The site on archaemetzincin from Pyrobaculum aerophilum posed a problem of mixed chemistry. Acidic and basic side chains sat close together on a helix, beside hydrophobic groups and exposed backbone, and a binder had to accommodate all of them with a single surface. The binder here was a nanobody of 117 residues.

Target sequence: MRPRITVVAPSRIKPLEIPEFTTIWQFKDIDISHFLDLARGQCRADKVVEALSNGVKSPTVYVLDCDGYYPGLNFVFGLAVPVLKTAVVFTARLVGPRFEERLVKEITHEAGHLYGLAHCANPSCVMYFSNSLLDTDRKSPYFCPKCRENLARIL

Starting nanobody: QWQLVESGGGLVQAGGSLRLSCTASGFILRDYLSGWYRQTAGNEREWVAFIDGEDSLYYADSVKGRFTISRDNAKNTVYLQMNSLKPEDTAVYYCAAFDLIGQSYSWGQGTPVTVSS

Folding the sequences together gives this model.
């Protein structure tokens, strides 16, 4: 049985099939201006997760229309904080013809972290850490056999 | 070599207090989401309290109002002040540092806390 996640996304996003999870979709147009670092024009990923984690009781991935960063990196596609059961995926750098494919992979990646999976060294695994869109486009939307085995031990 | 070393555990009567310390070597603790898990025999580790690099504080519901987490950056040390202790707080307490980018934990070896009735 696939583990469950909640995805909270802007109303413009249609529900997508997330192959590795049973997904509950909710739609909410969150005002990102509260998270914007004006000097960078970006949302600080850890502050976003902290603010959105209030009241979260089960693994939840928020999708936000913002360009994300974390100190020390020029940008991030997302961030998970497992102790808060909350993750974020930022759409700003995923745009284009492959948007839906990219979004599925990034949601799966962050949800995997919420269930305790680490980054994977296999560049075809969805748990591979993407430094670029090319990395995201090259990896599959699925856990590799090792990550799937690790997830089964956790569940 | 990256290490987390806990101290301050022991035996205390219900209603008493203990202060746990965890000192990091080989890395700067403020760069991590740092804090404490605990584990009772036969159960999974459960998180207790965490502090981030900008001093945001996170507590499990079971300890809110009784436990206080803090960090001394000059000593590279995170503390857990445990007040109004209950027998249910009996556990091995583990220091943890979570790398938000790498999505990985560094763990201490644990310090036992026993709260007698």
């Amino acid at each position: 049985m696939r583990p469950r996640i909640t995805v909270v996304a802007p109303s413009r996003i249609k529900p997508l099939e997330i192959p590795e999870f049973t997904t509950i979709w909710q739609f909410k147009d969150i005002d990102i201006s509260h998270f914007l670092d004006l000097a960078r024009g970006q949302c600080r990923a850890d502050k976003v997760v902290e603010a959105l984690s209030n009241g979260v009781k089960s693994p939840t991935v928020y999708v936000l229309d913002c360009d994300g960063y974390y100190p020390g990196l020029n940008f991030v596609f997302g961030l998970a904080v497992p102790v808060l059961k909350t993750a974020v995926v930022f759409t700003a750098r995923l745009v284009g013809p492959r948007f839906e494919e990219r979004l599925v992979k990034e949601i799966t990646h962050e949800a995997g972290h919420l269930y305790g999976l680490a980054h994977c060294a296999n560049p075809s695994c969805v748990m591979y850490f993407s430094n670029s869109l090319l990395d995201t486009d090259r990896k599959s939307p699925y856990f590799c056999p090792k990550c799937r085995e690790n997830l089964a031990r956790i569940l | 070599q990256w290490q987390l070393v806990e101290s301050g555990g022991g035996l205390v009567q219900a209603g008493g207090s203990l202060r746990l310390s965890c000192t990091a070597s080989g890395f700067i603790l403020r760069d991590y989401l740092s804090g404490w898990y605990r584990q009772t025999a036969g159960n999974e580790r459960e998180w207790v309290a965490f502090i981030d690099g900008e001093d945001s504080l996170y507590y499990a519901d079971s300890v809110k109002g009784r436990f206080t987490i803090s960090r001394d950056n000059a000593k590279n040390t995170v503390y857990l002040q445990m007040n109004s202790l209950k027998p249910e707080d009996t556990a091995v307490y583990y220091c943890a540092a979570f790398d938000l980018i790498g999505q990985s934990y560094s763990w201490g070896q644990g310090t036992p806390v026993t709260v007698s009735s």

Positions were numbered sequentially along each chain, not by an antibody scheme. All structures, and all judgments of whether a replacement raised, lowered or preserved binding, were computed rather than measured.

At the start, the binder's framework W47 and CDR2 F50 rested on target V83. Also in CDR2, E54 formed salt bridges with target R44 and K47, D52 lay near the like-charged target E50, and Y58 hydrogen-bonded to E50 while packing against it and L84. In CDR3, F98 covered target P82, L100 met target Y70 and V81, and I101 met target Y70 and L73. The backbone of binder G102 hydrogen-bonded to target H119, while binder Q103 bonded to the backbone of target A80 and lay against A80, H113 and H119. This design was the first incumbent, the best so far against which a new design was compared.

The replacement of S to N at position 56, in CDR2, appeared inconsequential for predicted binding. Serine had only grazed target K47 and E50, and asparagine merely brushed E50. Binder L33 gained contact with target V83, while binder Y58 lost its hold on E50. The incumbent stayed.

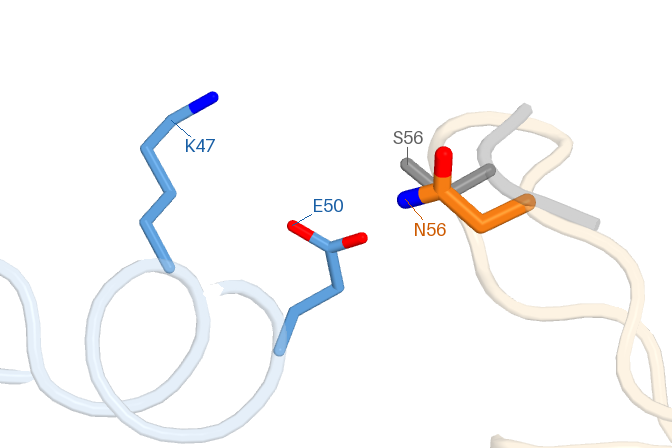
S to N at position 56, with the old side chain in gray, the new one in orange and target K47 and E50 in blue. Only one of the repeated predictions is pictured each time, with dashes for its possible hydrogen bonds; a bond that most other predictions lack is treated as absent in the text.

Computationally, the binder carrying I to L at position 28, D to N at position 55 and S to R at position 104 bound comparably to the incumbent. These positions, in CDR1, CDR2 and CDR3 respectively, made no lasting contact with the target before or after, which probably explained why even the changes in charge mattered little. None was kept.

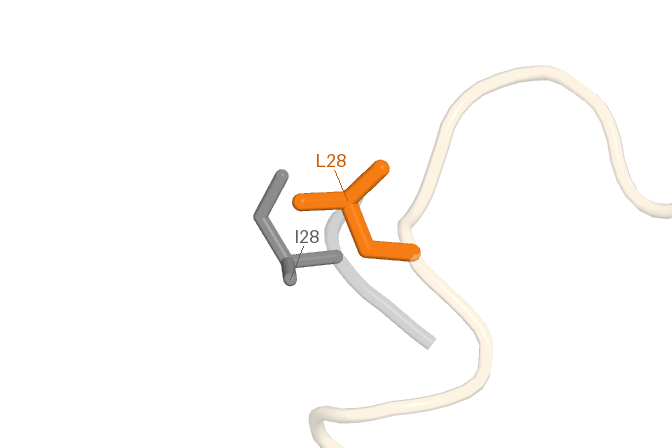
I to L at position 28, with no target residue near enough to draw.

When L to W at position 100, I to S at position 101 and G to S at position 102 were modeled together, the complex was greatly destabilized. The binder could no longer be placed reliably, so its new contacts were unknown. This CDR3 stretch had engaged target Y70, L73, V81 and H119. A bulky indole, a lost hydrophobic side chain or the loss of glycine's backbone freedom could each have been responsible.

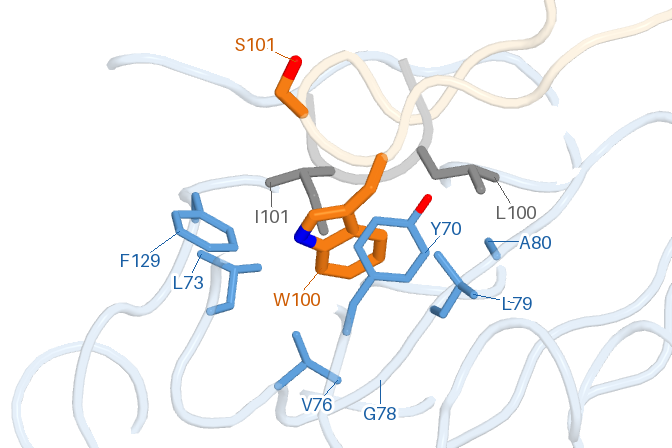
L to W at position 100 and I to S at position 101, among target residues including Y70, L73, L79 and F129.

S to R at position 56, within CDR2, was predicted to favor binding. Where serine had hardly reached the target, arginine formed a salt bridge with target D46 and packed against E50, although binder Y58 lost its hydrogen bond to E50. A long, positive side chain plausibly suited these neighboring acids. This design became the incumbent.

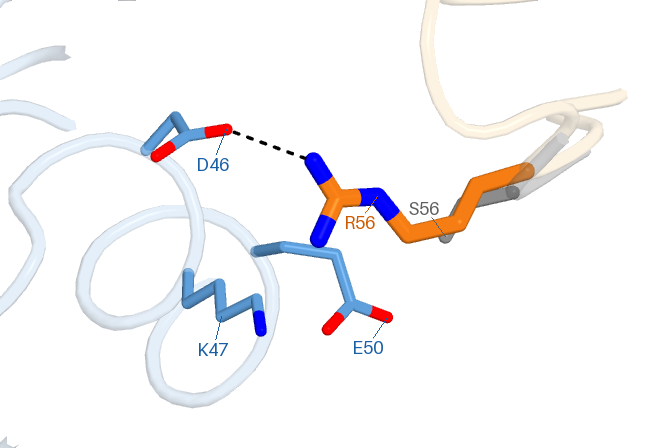
S to R at position 56, beside target D46, K47 and E50.

R to T at position 30, in CDR1, together with Y to F at position 58 appeared detrimental to predicted binding. Neither residue at position 30 engaged the target. The ring at 58 kept its contact with target E50 but left L84. Binder R56 gained a salt bridge with E50, yet binder D52 approached the acidic target D46, and binder G102 lost its bond to target H119. The design was set aside, with neither replacement singled out.

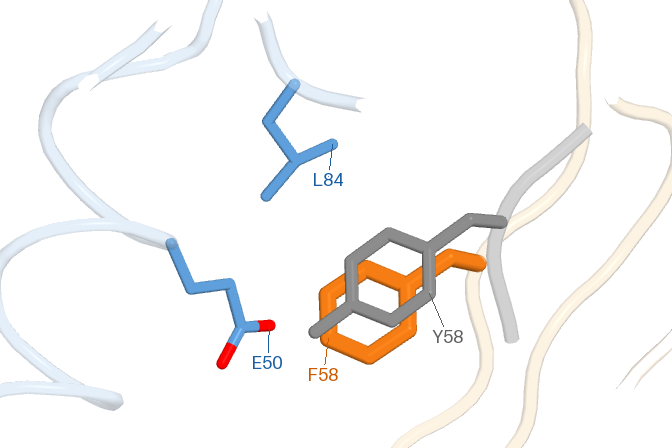
Y to F at position 58, beside target E50 and L84.

Computationally, the binder carrying R to F at position 56, F to N at position 98 and I to S at position 101 bound far less favorably than the incumbent. No dependable arrangement of the complex emerged. The design had given up both the charge that paired with target D46 and the hydrophobic CDR3 side chains that covered target P82, Y70 and L73, so the cause could not be narrowed further.

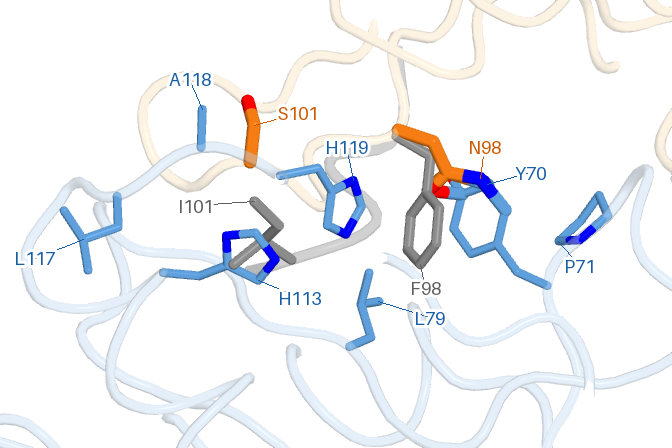
I to S at position 101 and F to N at position 98, with the old binder laid onto the new pose, near target residues including Y70, L79, H113 and H119.

When R to T at position 30 and R to S at position 56 were modeled, the complex was destabilized. Serine hydrogen-bonded to target K47, in place of arginine's contacts with D46 and E50. Binder D52 again approached target D46, and binder G102 and Q103 lost contact with target H119. The result fitted a benefit from arginine in this incumbent, although position 30 had changed too.

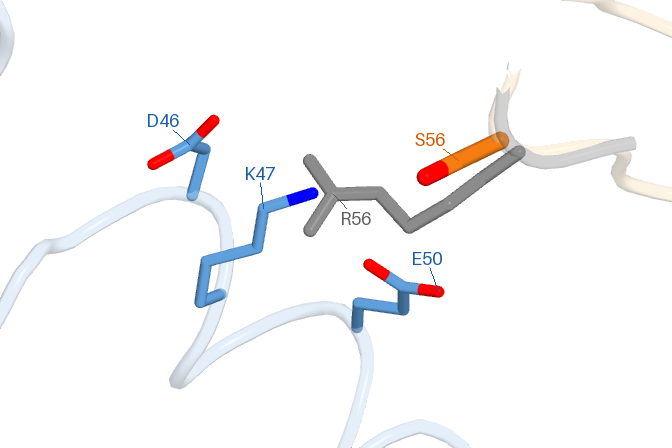
R to S at position 56, beside target D46, K47 and E50.

Y to F at position 58, made alone, was predicted to disfavor binding. Tyrosine had lain against target E50 and L84, whereas phenylalanine retained only L84. Binder Q103 also stopped packing against target A80, and a new salt bridge from binder R56 to target E50 did not compensate. In this setting the hydroxyl seemed useful, even without a steady hydrogen bond to the target.

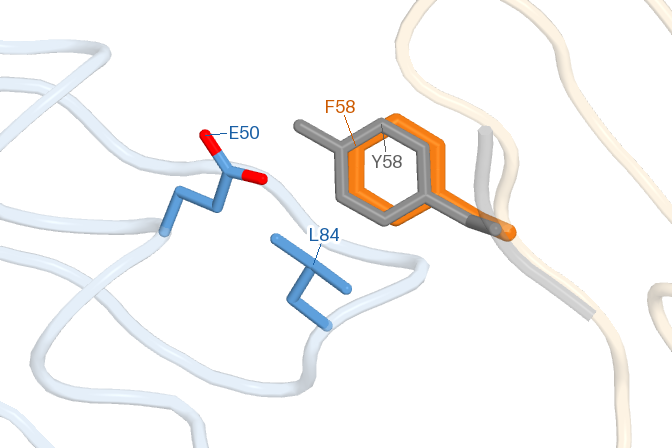
Y to F at position 58, with target E50 and L84.

The combination of D to N at position 52, L to T at position 57 and Y to F at position 58 appeared beneficial to predicted binding. In the incumbent, D52 had made no steady target contact, but N52 hydrogen-bonded to target E50. Position 57 remained out of contact, and F58 lay against target E50 and L84 as tyrosine had. Binder E54 gained a salt bridge with target K47, while binder R56 lost its bridge with target D46.

An amide can donate a hydrogen bond to a carboxylate that would repel aspartate, which made N52 a plausible explanation, though it was never tested alone. All three replacements entered the new incumbent, including one that had been unfavorable by itself.

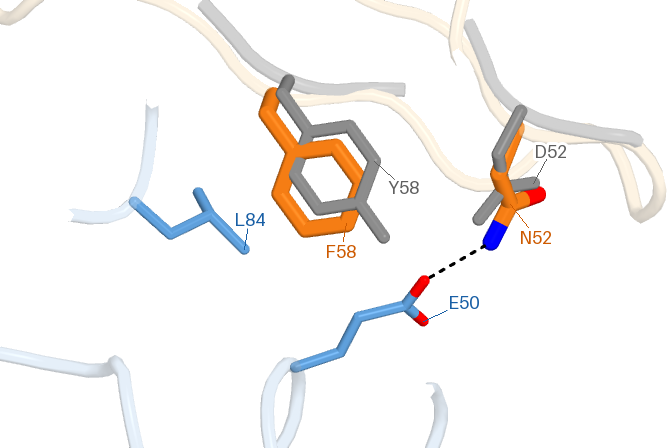
Y to F at position 58 and D to N at position 52, beside target E50 and L84.

Computationally, the binder carrying S to T at position 34, in CDR1, and D to G at position 55, in CDR2, bound about as well as the incumbent. Neither position engaged the target in either form. Binder R56 ceased to pack against target E50 at no evident cost, and the incumbent stood.

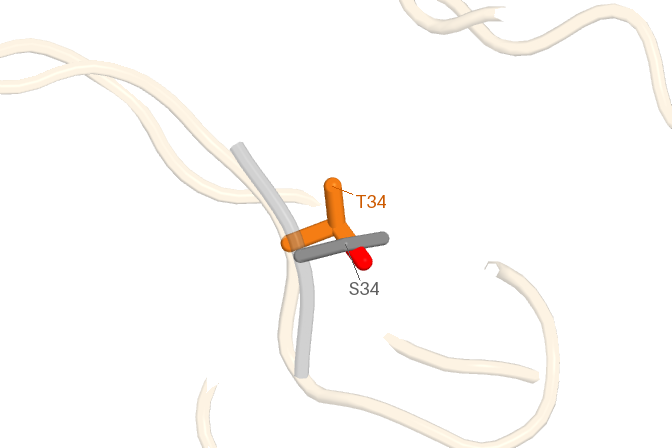
S to T at position 34, with no target residue close enough to show.

When R to T at position 30, S to T at position 34 and S to E at position 104 were modeled, the stability of the complex was essentially unaffected. All three positions remained out of contact, although binder R56 gained a hydrogen bond to the backbone of target E50. Position 104 had now tolerated either charge. The design was not carried forward.

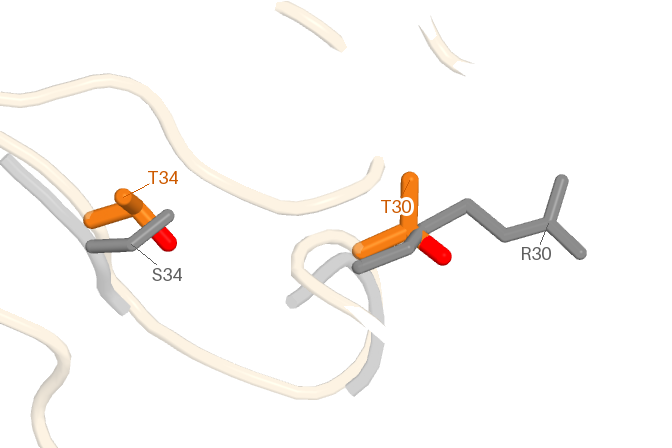
R to T at position 30 and S to T at position 34, with no target residue in range.

R to T at position 30 with D to G at position 55 was predicted to favor binding slightly. Neither position touched the target steadily before or after, so the contacts did not explain the small gain. This design became the incumbent.

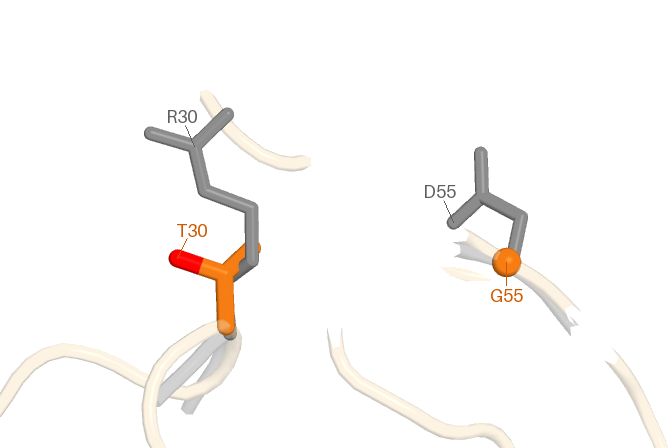
R to T at position 30 and D to G at position 55, with no target residue near enough to draw.

L to I at position 100, in CDR3, appeared detrimental to predicted binding. Leucine had spanned target Y70 and V81, whereas isoleucine kept Y70 but met L79 instead of V81. Binder F50 gained contact with target L84. Because the two side chains are isomers, shape was the likely cause: branching nearer the backbone may have fitted this hydrophobic surface less well. Leucine was retained.

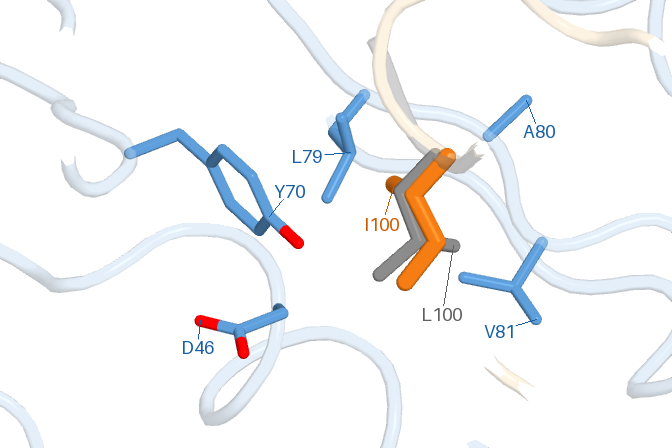
L to I at position 100, among target residues including Y70, L79 and V81.

Computationally, the binder carrying R to K at position 56 and F to I at position 98 bound much less favorably than the incumbent. Arginine had by now been forming a salt bridge with target E50, which lysine only skimmed. Phenylalanine had covered target P82, while isoleucine just grazed V83. Binder L100 also lost target Y70, despite new contacts from binder Y37 and W47 to target V83. Either replacement could have contributed.

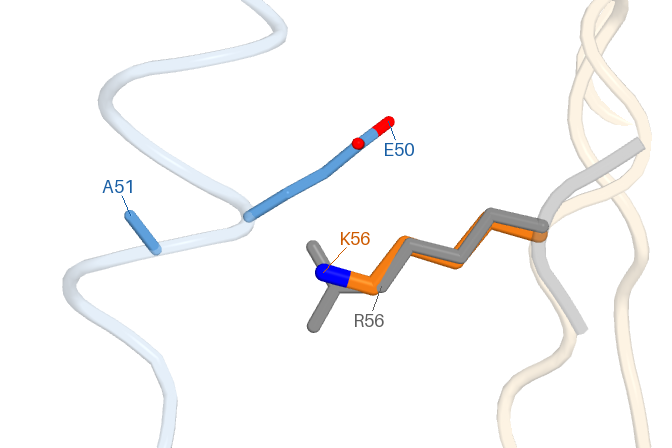
R to K at position 56, beside target E50 and A51.

When R to A at position 56 was modeled, the complex was about as stable as before, and the incumbent stayed. Alanine gave up the salt bridge with target E50 and made no steady contact of its own. Arginine may have mattered mainly while the binder still carried the nearby acids D52 and D55. This result also cast suspicion on position 98 in the preceding design, although a penalty peculiar to lysine was not excluded.

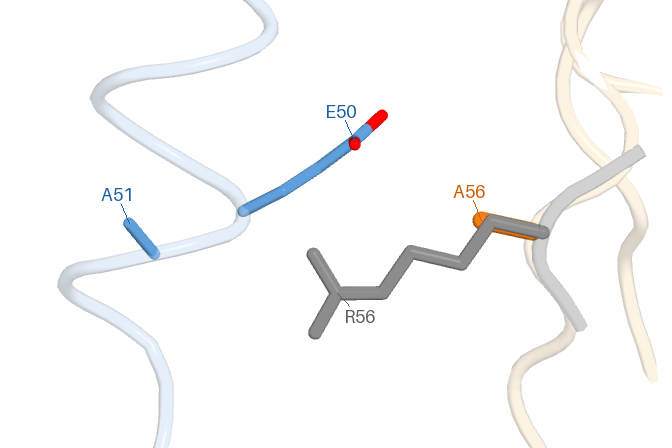
R to A at position 56, beside target E50 and A51.

The best design overall carried T30, N52, G55, R56, T57 and F58. It was predicted to bind far better than the starting nanobody, and its interface was modeled with confidence.

Final nanobody: QWQLVESGGGLVQAGGSLRLSCTASGFILTDYLSGWYRQTAGNEREWVAFINGEGRTFYADSVKGRFTISRDNAKNTVYLQMNSLKPEDTAVYYCAAFDLIGQSYSWGQGTPVTVSS

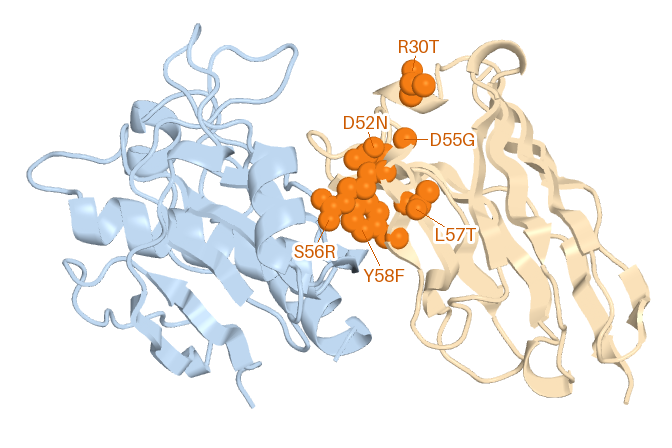
The whole final complex, with the target in pale blue, the binder in pale orange and side chains that differ from the start as orange spheres.

Taken together, the predictions favored a binder that preserved its hydrophobic CDR3: an aromatic ring at 98 over target P82, leucine at 100 against target Y70 and V81, and isoleucine at 101 against target Y70 and L73. Of these, only position 100 was tested alone. Binder G102 and Q103 supplied hydrogen bonds to target H119 and A80, and the aromatic binder residues W47 and F50, never varied, covered target V83.

At the charged patch, the favored CDR2 combined a neutral hydrogen-bond donor at 52 for target E50, an acid at 54 for target R44 and K47, and an aromatic ring at 58 against target E50 and L84. Arginine at 56 helped in the original loop but was dispensable later. The changes to avoid were isoleucine at 100, combinations that stripped the ring from 98 or made 101 small and polar, and removal of the hydroxyl at 58 without the accompanying replacements at 52 and 57.